# Designing a minibinder against a Pseudomonas HIT domain protein

The target is a HIT domain-containing protein from Pseudomonas.

Target sequence: MINGVWMESTDALNATMKKFGAPDTVIRDYRYWAVLLRPQQVTLGSLVLIAKEQVTAFAELSPAAFAELKAVTVDIESTLKTIFNYDKLNYLMLMMVDPDVHFHVIPRYKSPRTWADREFSDSAWPGPPQLNSSIEFQEVDNINLRDELMRCWPC

Starting binder sequence: DKMKKTIEVMKEQLKEAGKKSDTDSKDYKFLVRSVKELEDNPDLPPGSFFIKVKNFQRMLKKLQ

A model of the two together, with the target as the first chain:
Amino acid sequence: MINGVWMESTDALNATMKKFGAPDTVIRDYRYWAVLLRPQQVTLGSLVLIAKEQVTAFAELSPAAFAELKAVTVDIESTLKTIFNYDKLNYLMLMMVDPDVHFHVIPRYKSPRTWADREFSDSAWPGPPQLNSSIEFQEVDNINLRDELMRCWPC
Amino acid sequence: DKMKKTIEVMKEQLKEAGKKSDTDSKDYKFLVRSVKELEDNPDLPPGSFFIKVKNFQRMLKKLQ
């Protein structure tokens, strides 16, 4: 830890962000959105895209949040495509348990991918993703995945 | 203010990291982008500022 950095413990994180492990899981923070690594990886590269506005319906987001969403999704798609070469990307807005506006962002794979010398398959392809299922990762694997996404993320 | 002082400390940390690291690496470029983003967005809410500082410090530690 390097001294002299001001760190205020003001917690502006909503409950959904905390549930998905923010701040440690945050890959990229935007003005109206945050992109997190999904702690339980449904498929390789699974993310959570969370609105910062305290609203519980998609249409209640401000126009500025919708305008920013365009840039956010471009960044998500280019980064995930570059690293994993996914075949399809699923954005799922369910909000049944966690009421804050958020998407599960699930890359989909027709054939296996190799990452960190391991092979990963999307066994649910071409059916819907199984959100209650996850890849067996150790904490270090999640850290390495988050860090790779962070450093590859466009400005 | 506190945010401005924090950014100045981060700039010093970046400078020191540049003496010992490949400044063309994606890891170092992430640190450069992080400082620039904070400088360009002085109206960031404190929570957003905190997240960006924390991510900078984690990547900086990785380079050290």
């Amino acid at each position: 830890m390097i001294n002299g950095v001001w760190m205020e413990s003001t917690d502006a994180l909503n409950a959904t962000m905390k549930k998905f492990g923010a701040p440690d899981t945050v890959i990229r923070d935007y003005r109206y959105w945050a992109v997190l690594l999904r702690p339980q990886q449904v498929t390789l590269g699974s993310l959570v895209l969370i609105a910062k506005e305290q609203v519980t319906a998609f249409a209640e987001l401000s126009p500025a949040a919708f305008a920013e969403l365009k840039a956010v999704t471009v960044d998500i798609e280019s980064t995930l495509k570059t690293i994993f070469n996914y075949d399809k990307l699923n954005y799922l807005m369910l909000m049944m348990v966690d009421p804050d506006v958020h998407f599960h962002v699930i890359p989909r794979y027709k054939s296996p991918r190799t990452w960190a010398d391991r092979e990963f398959s999307d066994s649910a392809w071409p059916g819907p993703p199984q959100l209650n299922s996850s890849i067996e990762f150790q904490e270090v694997d999640n850290i390495n995945l988050r860090d790779e996404l962070m450093r590859c993320w466009p400005c | 203010d506190k945010m401005k002082k924090t950014i100045e400390v981060m700039k010093e940390q970046l400078k020191e990291a540049g003496k010992k690291s490949d400044t063309d690496s994606k890891d170092y470029k992430f640190l450069v982008r992080s400082v620039k983003e904070l400088e360009d967005n002085p109206d960031l809410p404190p929570g957003s500022f905190f997240i960006k500082v924390k991510n900078f410090q984690r990547m900086l530690k990785k380079l050290q």

All structures and effects described here are computational predictions, and none has been confirmed by experiment.

## Side chains on helices 1 and 3

The first mutant, Phe50Leu in the binder's third helix, is predicted to be neutral. The binder has no reliable placement on the target with either the aromatic ring or the smaller, branched side chain. The starting design remains the parent, the best design so far, on which each new mutant is built and against which it is judged.

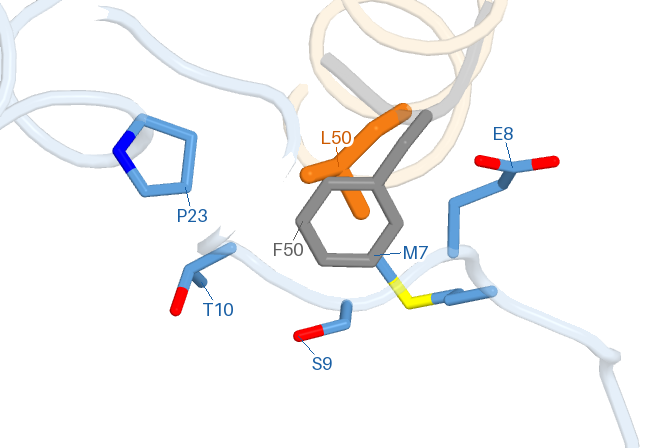
Phe50Leu, with the old side chain in gray, the new one in orange, and target Met7, Glu8, Ser9, Thr10 and Pro23 in blue. Each close-up shows one of several predicted models, with close polar atoms joined by dashes; a bond that most other predictions lack is treated as absent in the text.

Lys2Val/Phe49Lys is neither favored nor disfavored by the calculation. Helix 1 loses a positive charge and helix 3 gains one in place of a ring, but the binder's position stays uncertain and the pair is dropped.

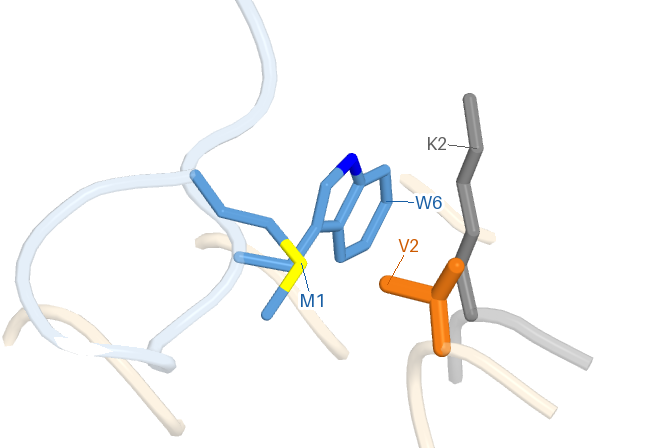
Lys2Val with target Met1 and Trp6.

Val9Ile is computed to make little difference and is not kept. It adds one carbon to a hydrophobic side chain in helix 1, still with no dependable interface to inspect.

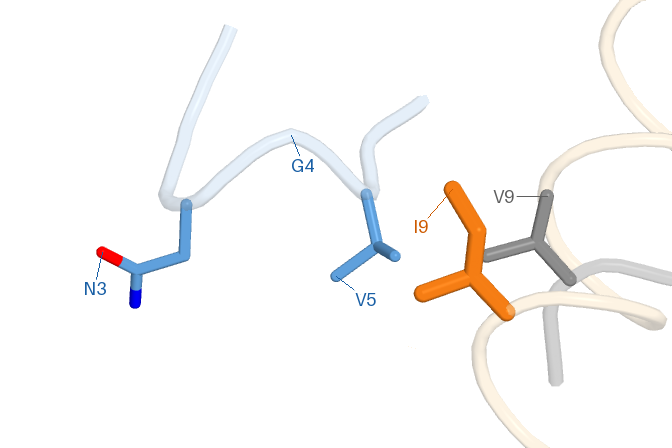
Val9Ile with target Asn3, Gly4 and Val5.

Gln13Phe, farther along helix 1, is predicted to be harmless but no help. Trading a polar amide for an aromatic ring leaves the placement unresolved and the parent unchanged.

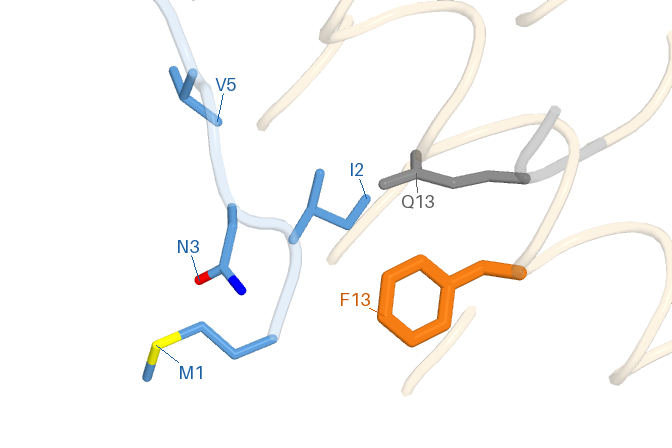
Gln13Phe with target Met1, Ile2, Asn3 and Val5.

Asn55Gln, in helix 3, is predicted to stabilize the complex. The binder now takes a defined position, with Gln55 hydrogen bonding to the backbone of target Val26 and resting against target Met150. Glutamine carries the same amide as asparagine on a chain one carbon longer, so the extra reach probably makes that bond possible. This mutant becomes the parent.

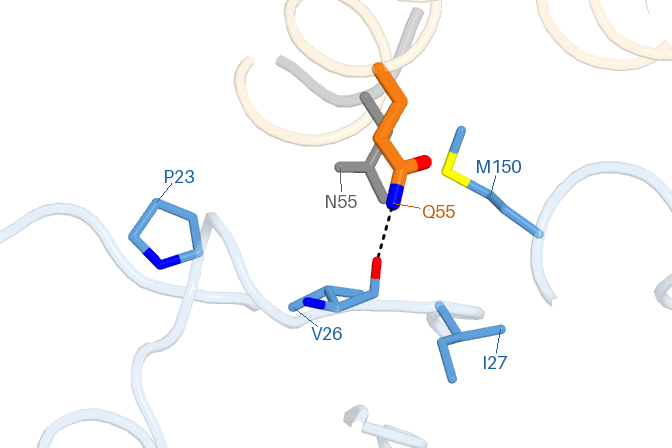
Asn55Gln with target Pro23, Val26, Ile27 and Met150.

## The start of helix 3 and its loop

Pro45Leu/Phe50Tyr is computed to be about as favorable as the parent. Neither original residue touches the target consistently. In the mutant, Leu45 in the binder's loop grazes target Arg31, while Tyr50 lies against target Met7, Glu8, Thr10 and Pro23. Binder Ile51 also meets target Leu13 and Asp29. These added contacts bring no clear predicted benefit, and the pair is set aside.

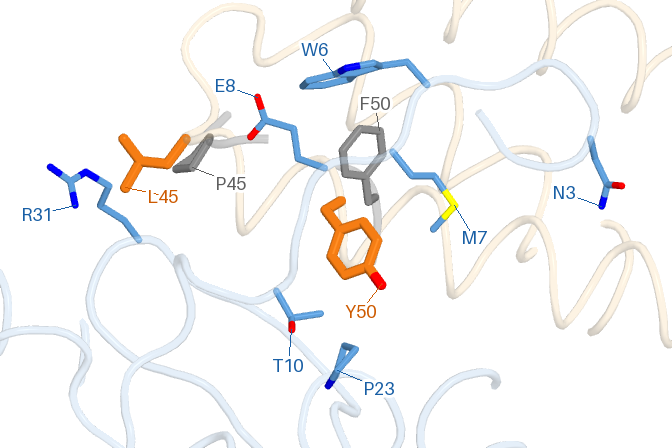
Pro45Leu/Phe50Tyr with target Asn3, Trp6, Met7, Glu8, Thr10, Pro23 and Arg31.

Phe50Tyr alone is also predicted to be neutral. The tyrosine contacts target Met7, Thr10 and Pro23, while binder Lys26 and Lys54 reach target Arg151 and Pro23, respectively. The contacts do not explain the lack of improvement. The parent keeps Phe50.

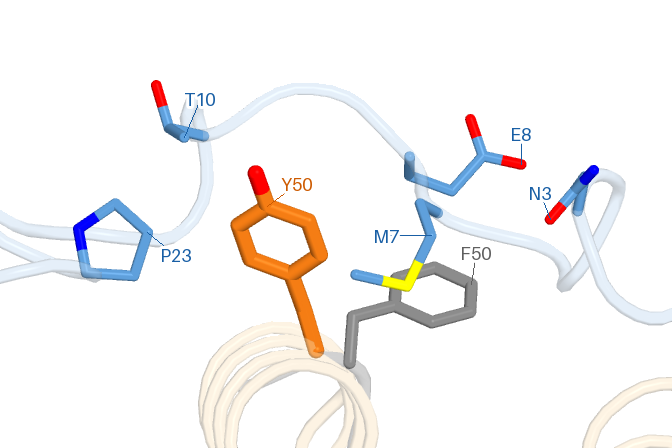
Phe50Tyr with target Asn3, Met7, Glu8, Thr10 and Pro23.

## The flanks near target Trp6 and Met150

The calculation strongly favors Met3Arg/Pro45Leu/Arg58Asp. In helix 1, Met3 has no consistent partner, whereas Arg3 lies against target Trp6 and forms a salt bridge with target Glu8. Arginine suits such a site because its flat, positive tip can pair with both an aromatic ring and a carboxylate. Leu45 brushes target Arg31. In helix 3, Asp58 trades one possible repulsion for another: the old arginine touches target Arg146, and the new aspartate sits near target Asp24.

Binder Lys26, Pro46 and Phe49 also gain contacts with target Arg151, Glu8 and Met7, respectively. Arg3 offers a plausible explanation for the gain, but this mutant cannot separate the three substitutions. All pass into the new parent.

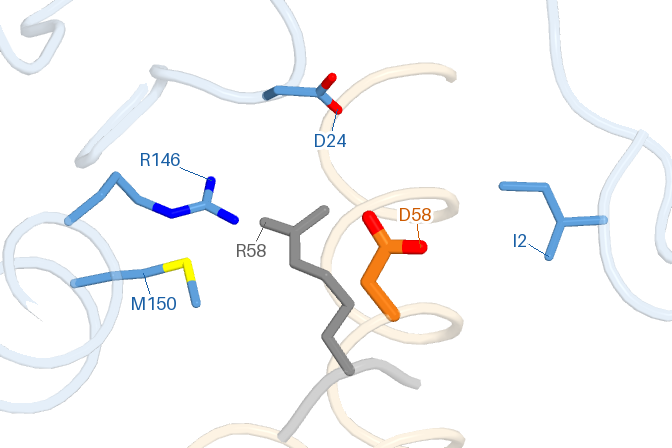
Arg58Asp with target Ile2, Asp24, Arg146 and Met150.

Arg3Gln/Phe30Tyr is predicted to destabilize the complex severely and is discarded. Neutral Gln3 keeps neither the salt bridge to target Glu8 nor the contact with target Trp6. Binder Phe49 also loses target Met7 and Glu8, and binder Lys26 loses target Arg151. In helix 2, Tyr30 touches target Met150 as Phe30 does. That points toward the missing arginine as the cause, though the added hydroxyl could contribute.

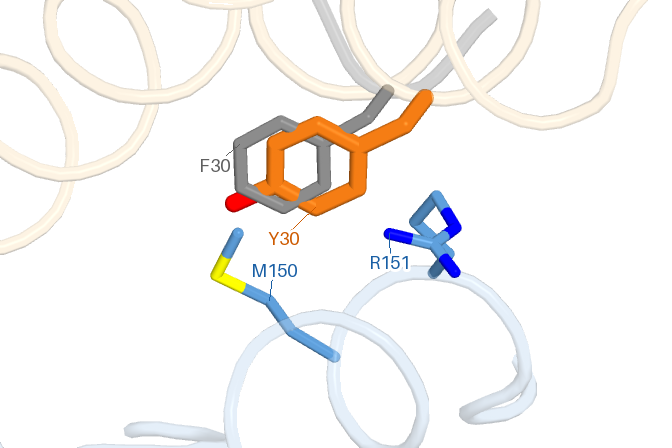
Phe30Tyr with target Met150 and Arg151.

Lys2Leu/Pro46Asn/Lys54Leu is computed to be unfavorable, so the parent stands. Leu2 gives up the lysine's contact with target Trp6. At the start of helix 3, Asn46 only skims target Ser9, where the proline rests on target Glu8. Leu54 touches target Trp6 and Pro23 instead of Ile2 and Pro23, and cannot replace the lysine's salt bridge to target Asp24.

The whole binder shifts as well. Its Phe50 meets target Val5 and Trp6, and its Asp58 pairs with target Arg146, but its Arg3 loses both partners and its Thr6 leaves target Val5. The new contacts apparently fail to make up for the losses, many of them along helix 1.

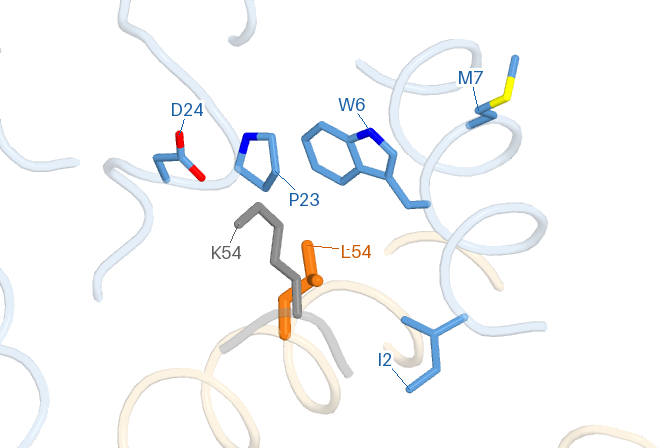
Lys54Leu with target Ile2, Trp6, Met7, Pro23 and Asp24.

## The faces of helices 2 and 3

Phe50Ser is predicted to be harmful and is not adopted. In the current parent, the ring lies against target Met7, Glu8, Thr10 and Pro23. Serine retains the first two and hydrogen bonds to the Glu8 backbone, but no longer reaches the others. Elsewhere, binder Gln55 gains a bond to the backbone of target Ile27 and binder Asp58 moves away from target Asp24, while binder Phe49 and Ile51 lose target Met7 and Leu13, respectively. Broad nonpolar contact seems to be worth more here than the added hydrogen bonds.

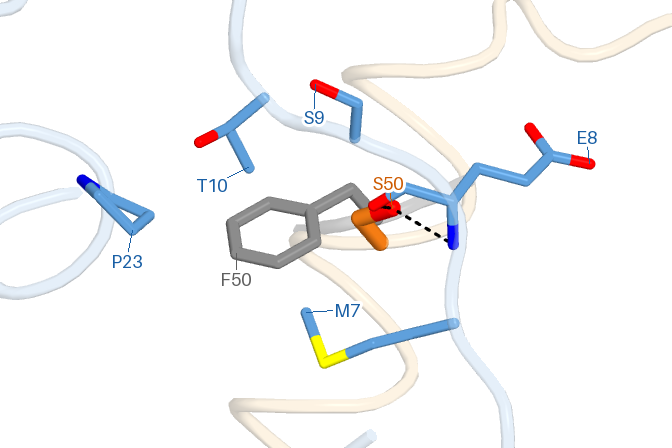
Phe50Ser with target Met7, Glu8, Ser9, Thr10 and Pro23.

Phe30Arg/Ser48Tyr is heavily disfavored by the calculation, and the binder can no longer be placed reliably. In the parent, which is retained, Phe30 leans on target Met150 and Ser48 in helix 3 hydrogen bonds to target Asp29 and Lys52. Arginine may bring an unwelcome charge near target Arg151, and tyrosine may be too large for the serine's polar site. Either or both could be responsible.

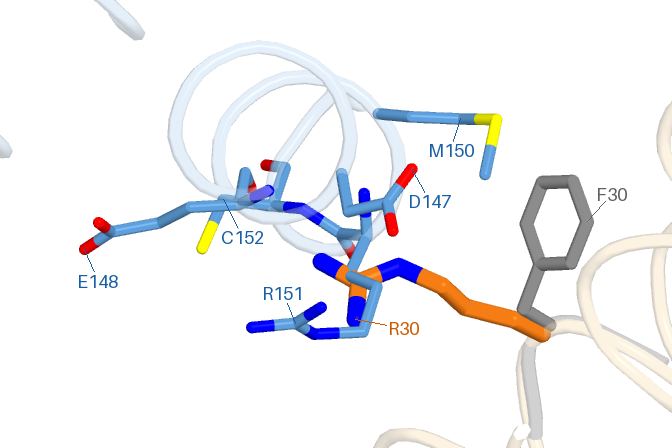
Phe30Arg laid onto the parent's pose, with target Asp147, Glu148, Met150, Arg151 and Cys152.

Phe50Tyr/Lys54Tyr/Asp58Arg, all in helix 3, is predicted to be helpful and becomes the parent. Tyr50 keeps the phenylalanine's partners and adds target Ser9 and Leu13. Tyr54 replaces the salt bridge to target Asp24 with a hydrogen bond and lies against target Ile2, Met7, Pro23 and Asp24. The restored Arg58 forms a salt bridge with that same aspartate and hydrogen bonds to its backbone, although it again touches the like-charged target Arg146.

Meanwhile, binder Asp27 loses a salt bridge to target Arg151, binder Lys62 moves away from that positive charge, and binder Gln57 leaves target Val5. A better match around target Asp24 may explain the net gain, since Phe50Tyr alone is neutral in an earlier parent, but the result belongs to all three together.

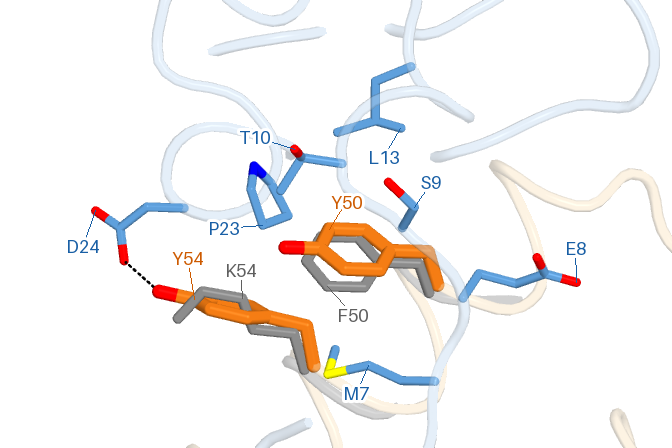
Phe50Tyr/Lys54Tyr with target Met7, Glu8, Ser9, Thr10, Leu13, Pro23 and Asp24.

Tyr28Phe/Lys52Thr is computed to be favorable, and both substitutions are carried forward. Binder helix 2 loses a hydroxyl, and helix 3 exchanges a long, charged side chain for a short, neutral one. Neither position touches the target consistently before or after, so contacts do not explain the gain. An effect on the binder's own fold is possible.

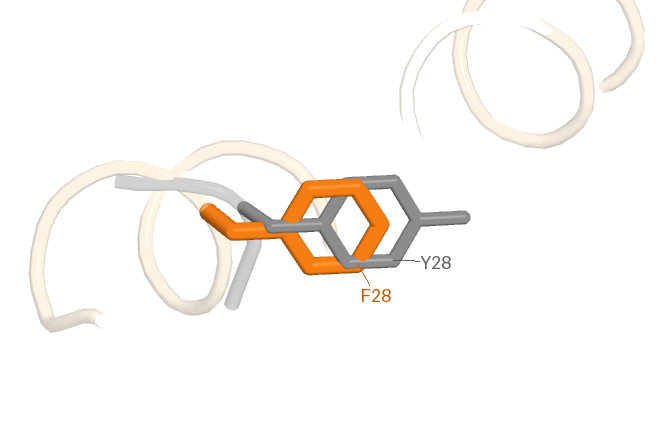
Tyr28Phe, with no target residue close enough to be drawn.

## Along target Trp6 and Val26

Lys2Tyr/Thr6Tyr/Gln55Tyr is predicted to be very harmful and is dropped. The mutant has no well-defined position on the target. In the parent, Lys2 touches target Trp6, Thr6 in helix 1 sits against target Val5 and hydrogen bonds to the Trp6 backbone, and Gln55 bonds to the backbone of target Val26. Such bonds depend on precise spacing, which bulky rings could upset, though no single tyrosine can be blamed.

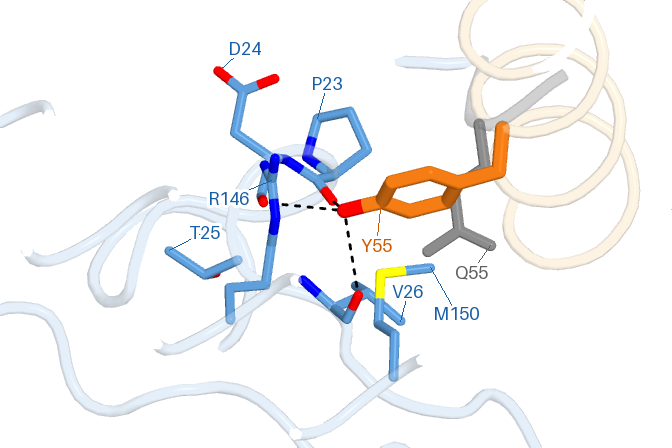
Gln55Tyr with target Pro23, Asp24, Thr25, Val26, Arg146 and Met150.

For Pro46Gln/Ile51Val/Tyr54Asn, the calculation predicts a large destabilization, and the parent stays. All three helix 3 positions lose contact. Gln46 only grazes target Glu8, and the shorter Val51 keeps target Val26 but loses Leu13 and Asp29. Asn54 retains target Pro23 while giving up Met7 and the hydrogen bond to Asp24.

Binder Arg3 also lets go of target Trp6 and Glu8, and binder Phe49 of target Met7. New salt bridges, from binder Asp27 to target Arg151 and from binder Lys62 to target Asp147, appear to be poor compensation.

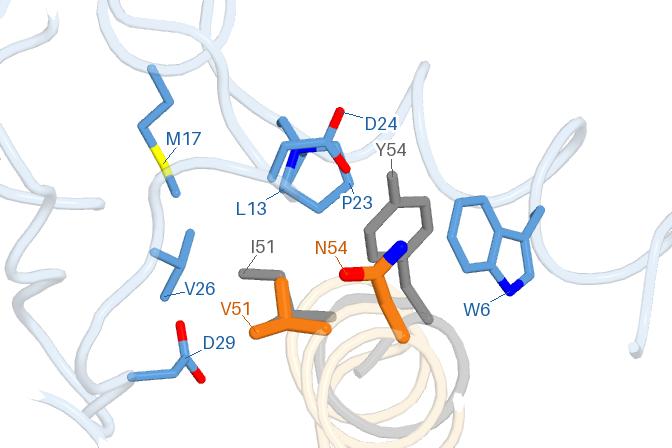
Ile51Val/Tyr54Asn with target Trp6, Leu13, Met17, Pro23, Asp24, Val26 and Asp29.

## The whole interface

The best design differs from the start by Met3Arg/Tyr28Phe/Pro45Leu/Phe50Tyr/Lys52Thr/Lys54Tyr/Asn55Gln. It is computed to be far more favorable than the starting design, and its interface is predicted with confidence.

Final binder sequence: DKRKKTIEVMKEQLKEAGKKSDTDSKDFKFLVRSVKELEDNPDLLPGSFYITVYQFQRMLKKLQ

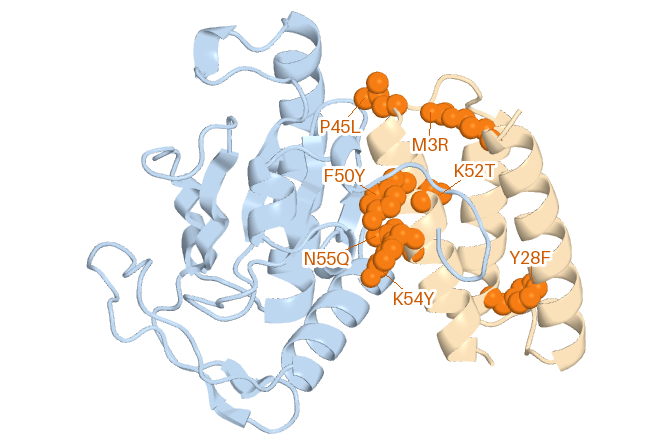
The final complex, with the target in pale blue, the binder in pale orange and the side chains that differ from the start as orange spheres.

The predictions favor a binder whose third helix covers target Met7, Leu13, Pro23 and Val26 with substantial side chains: Phe49, an aromatic ring at 50, Ile51 and Tyr54. Polar groups complete that face, with Ser48 bonding to target Asp29 and Lys52, Gln55 reaching the backbone of target Val26, and Tyr54 and Arg58 sharing target Asp24. On the flanks, the favored designs place Arg3 against target Trp6 and Glu8, Thr6 at the backbone of target Trp6, and Phe30 against target Met150.

Single substitutions support glutamine over asparagine at binder position 55 and a ring over serine at 50, while the other preferences are inferred from combined changes. With that caution, the predictions argue against removing the charge at binder position 3, shrinking 50, 51 or 54, adding a positive charge at 30, or putting bulky rings at the hydrogen-bonding positions 6, 48 and 55.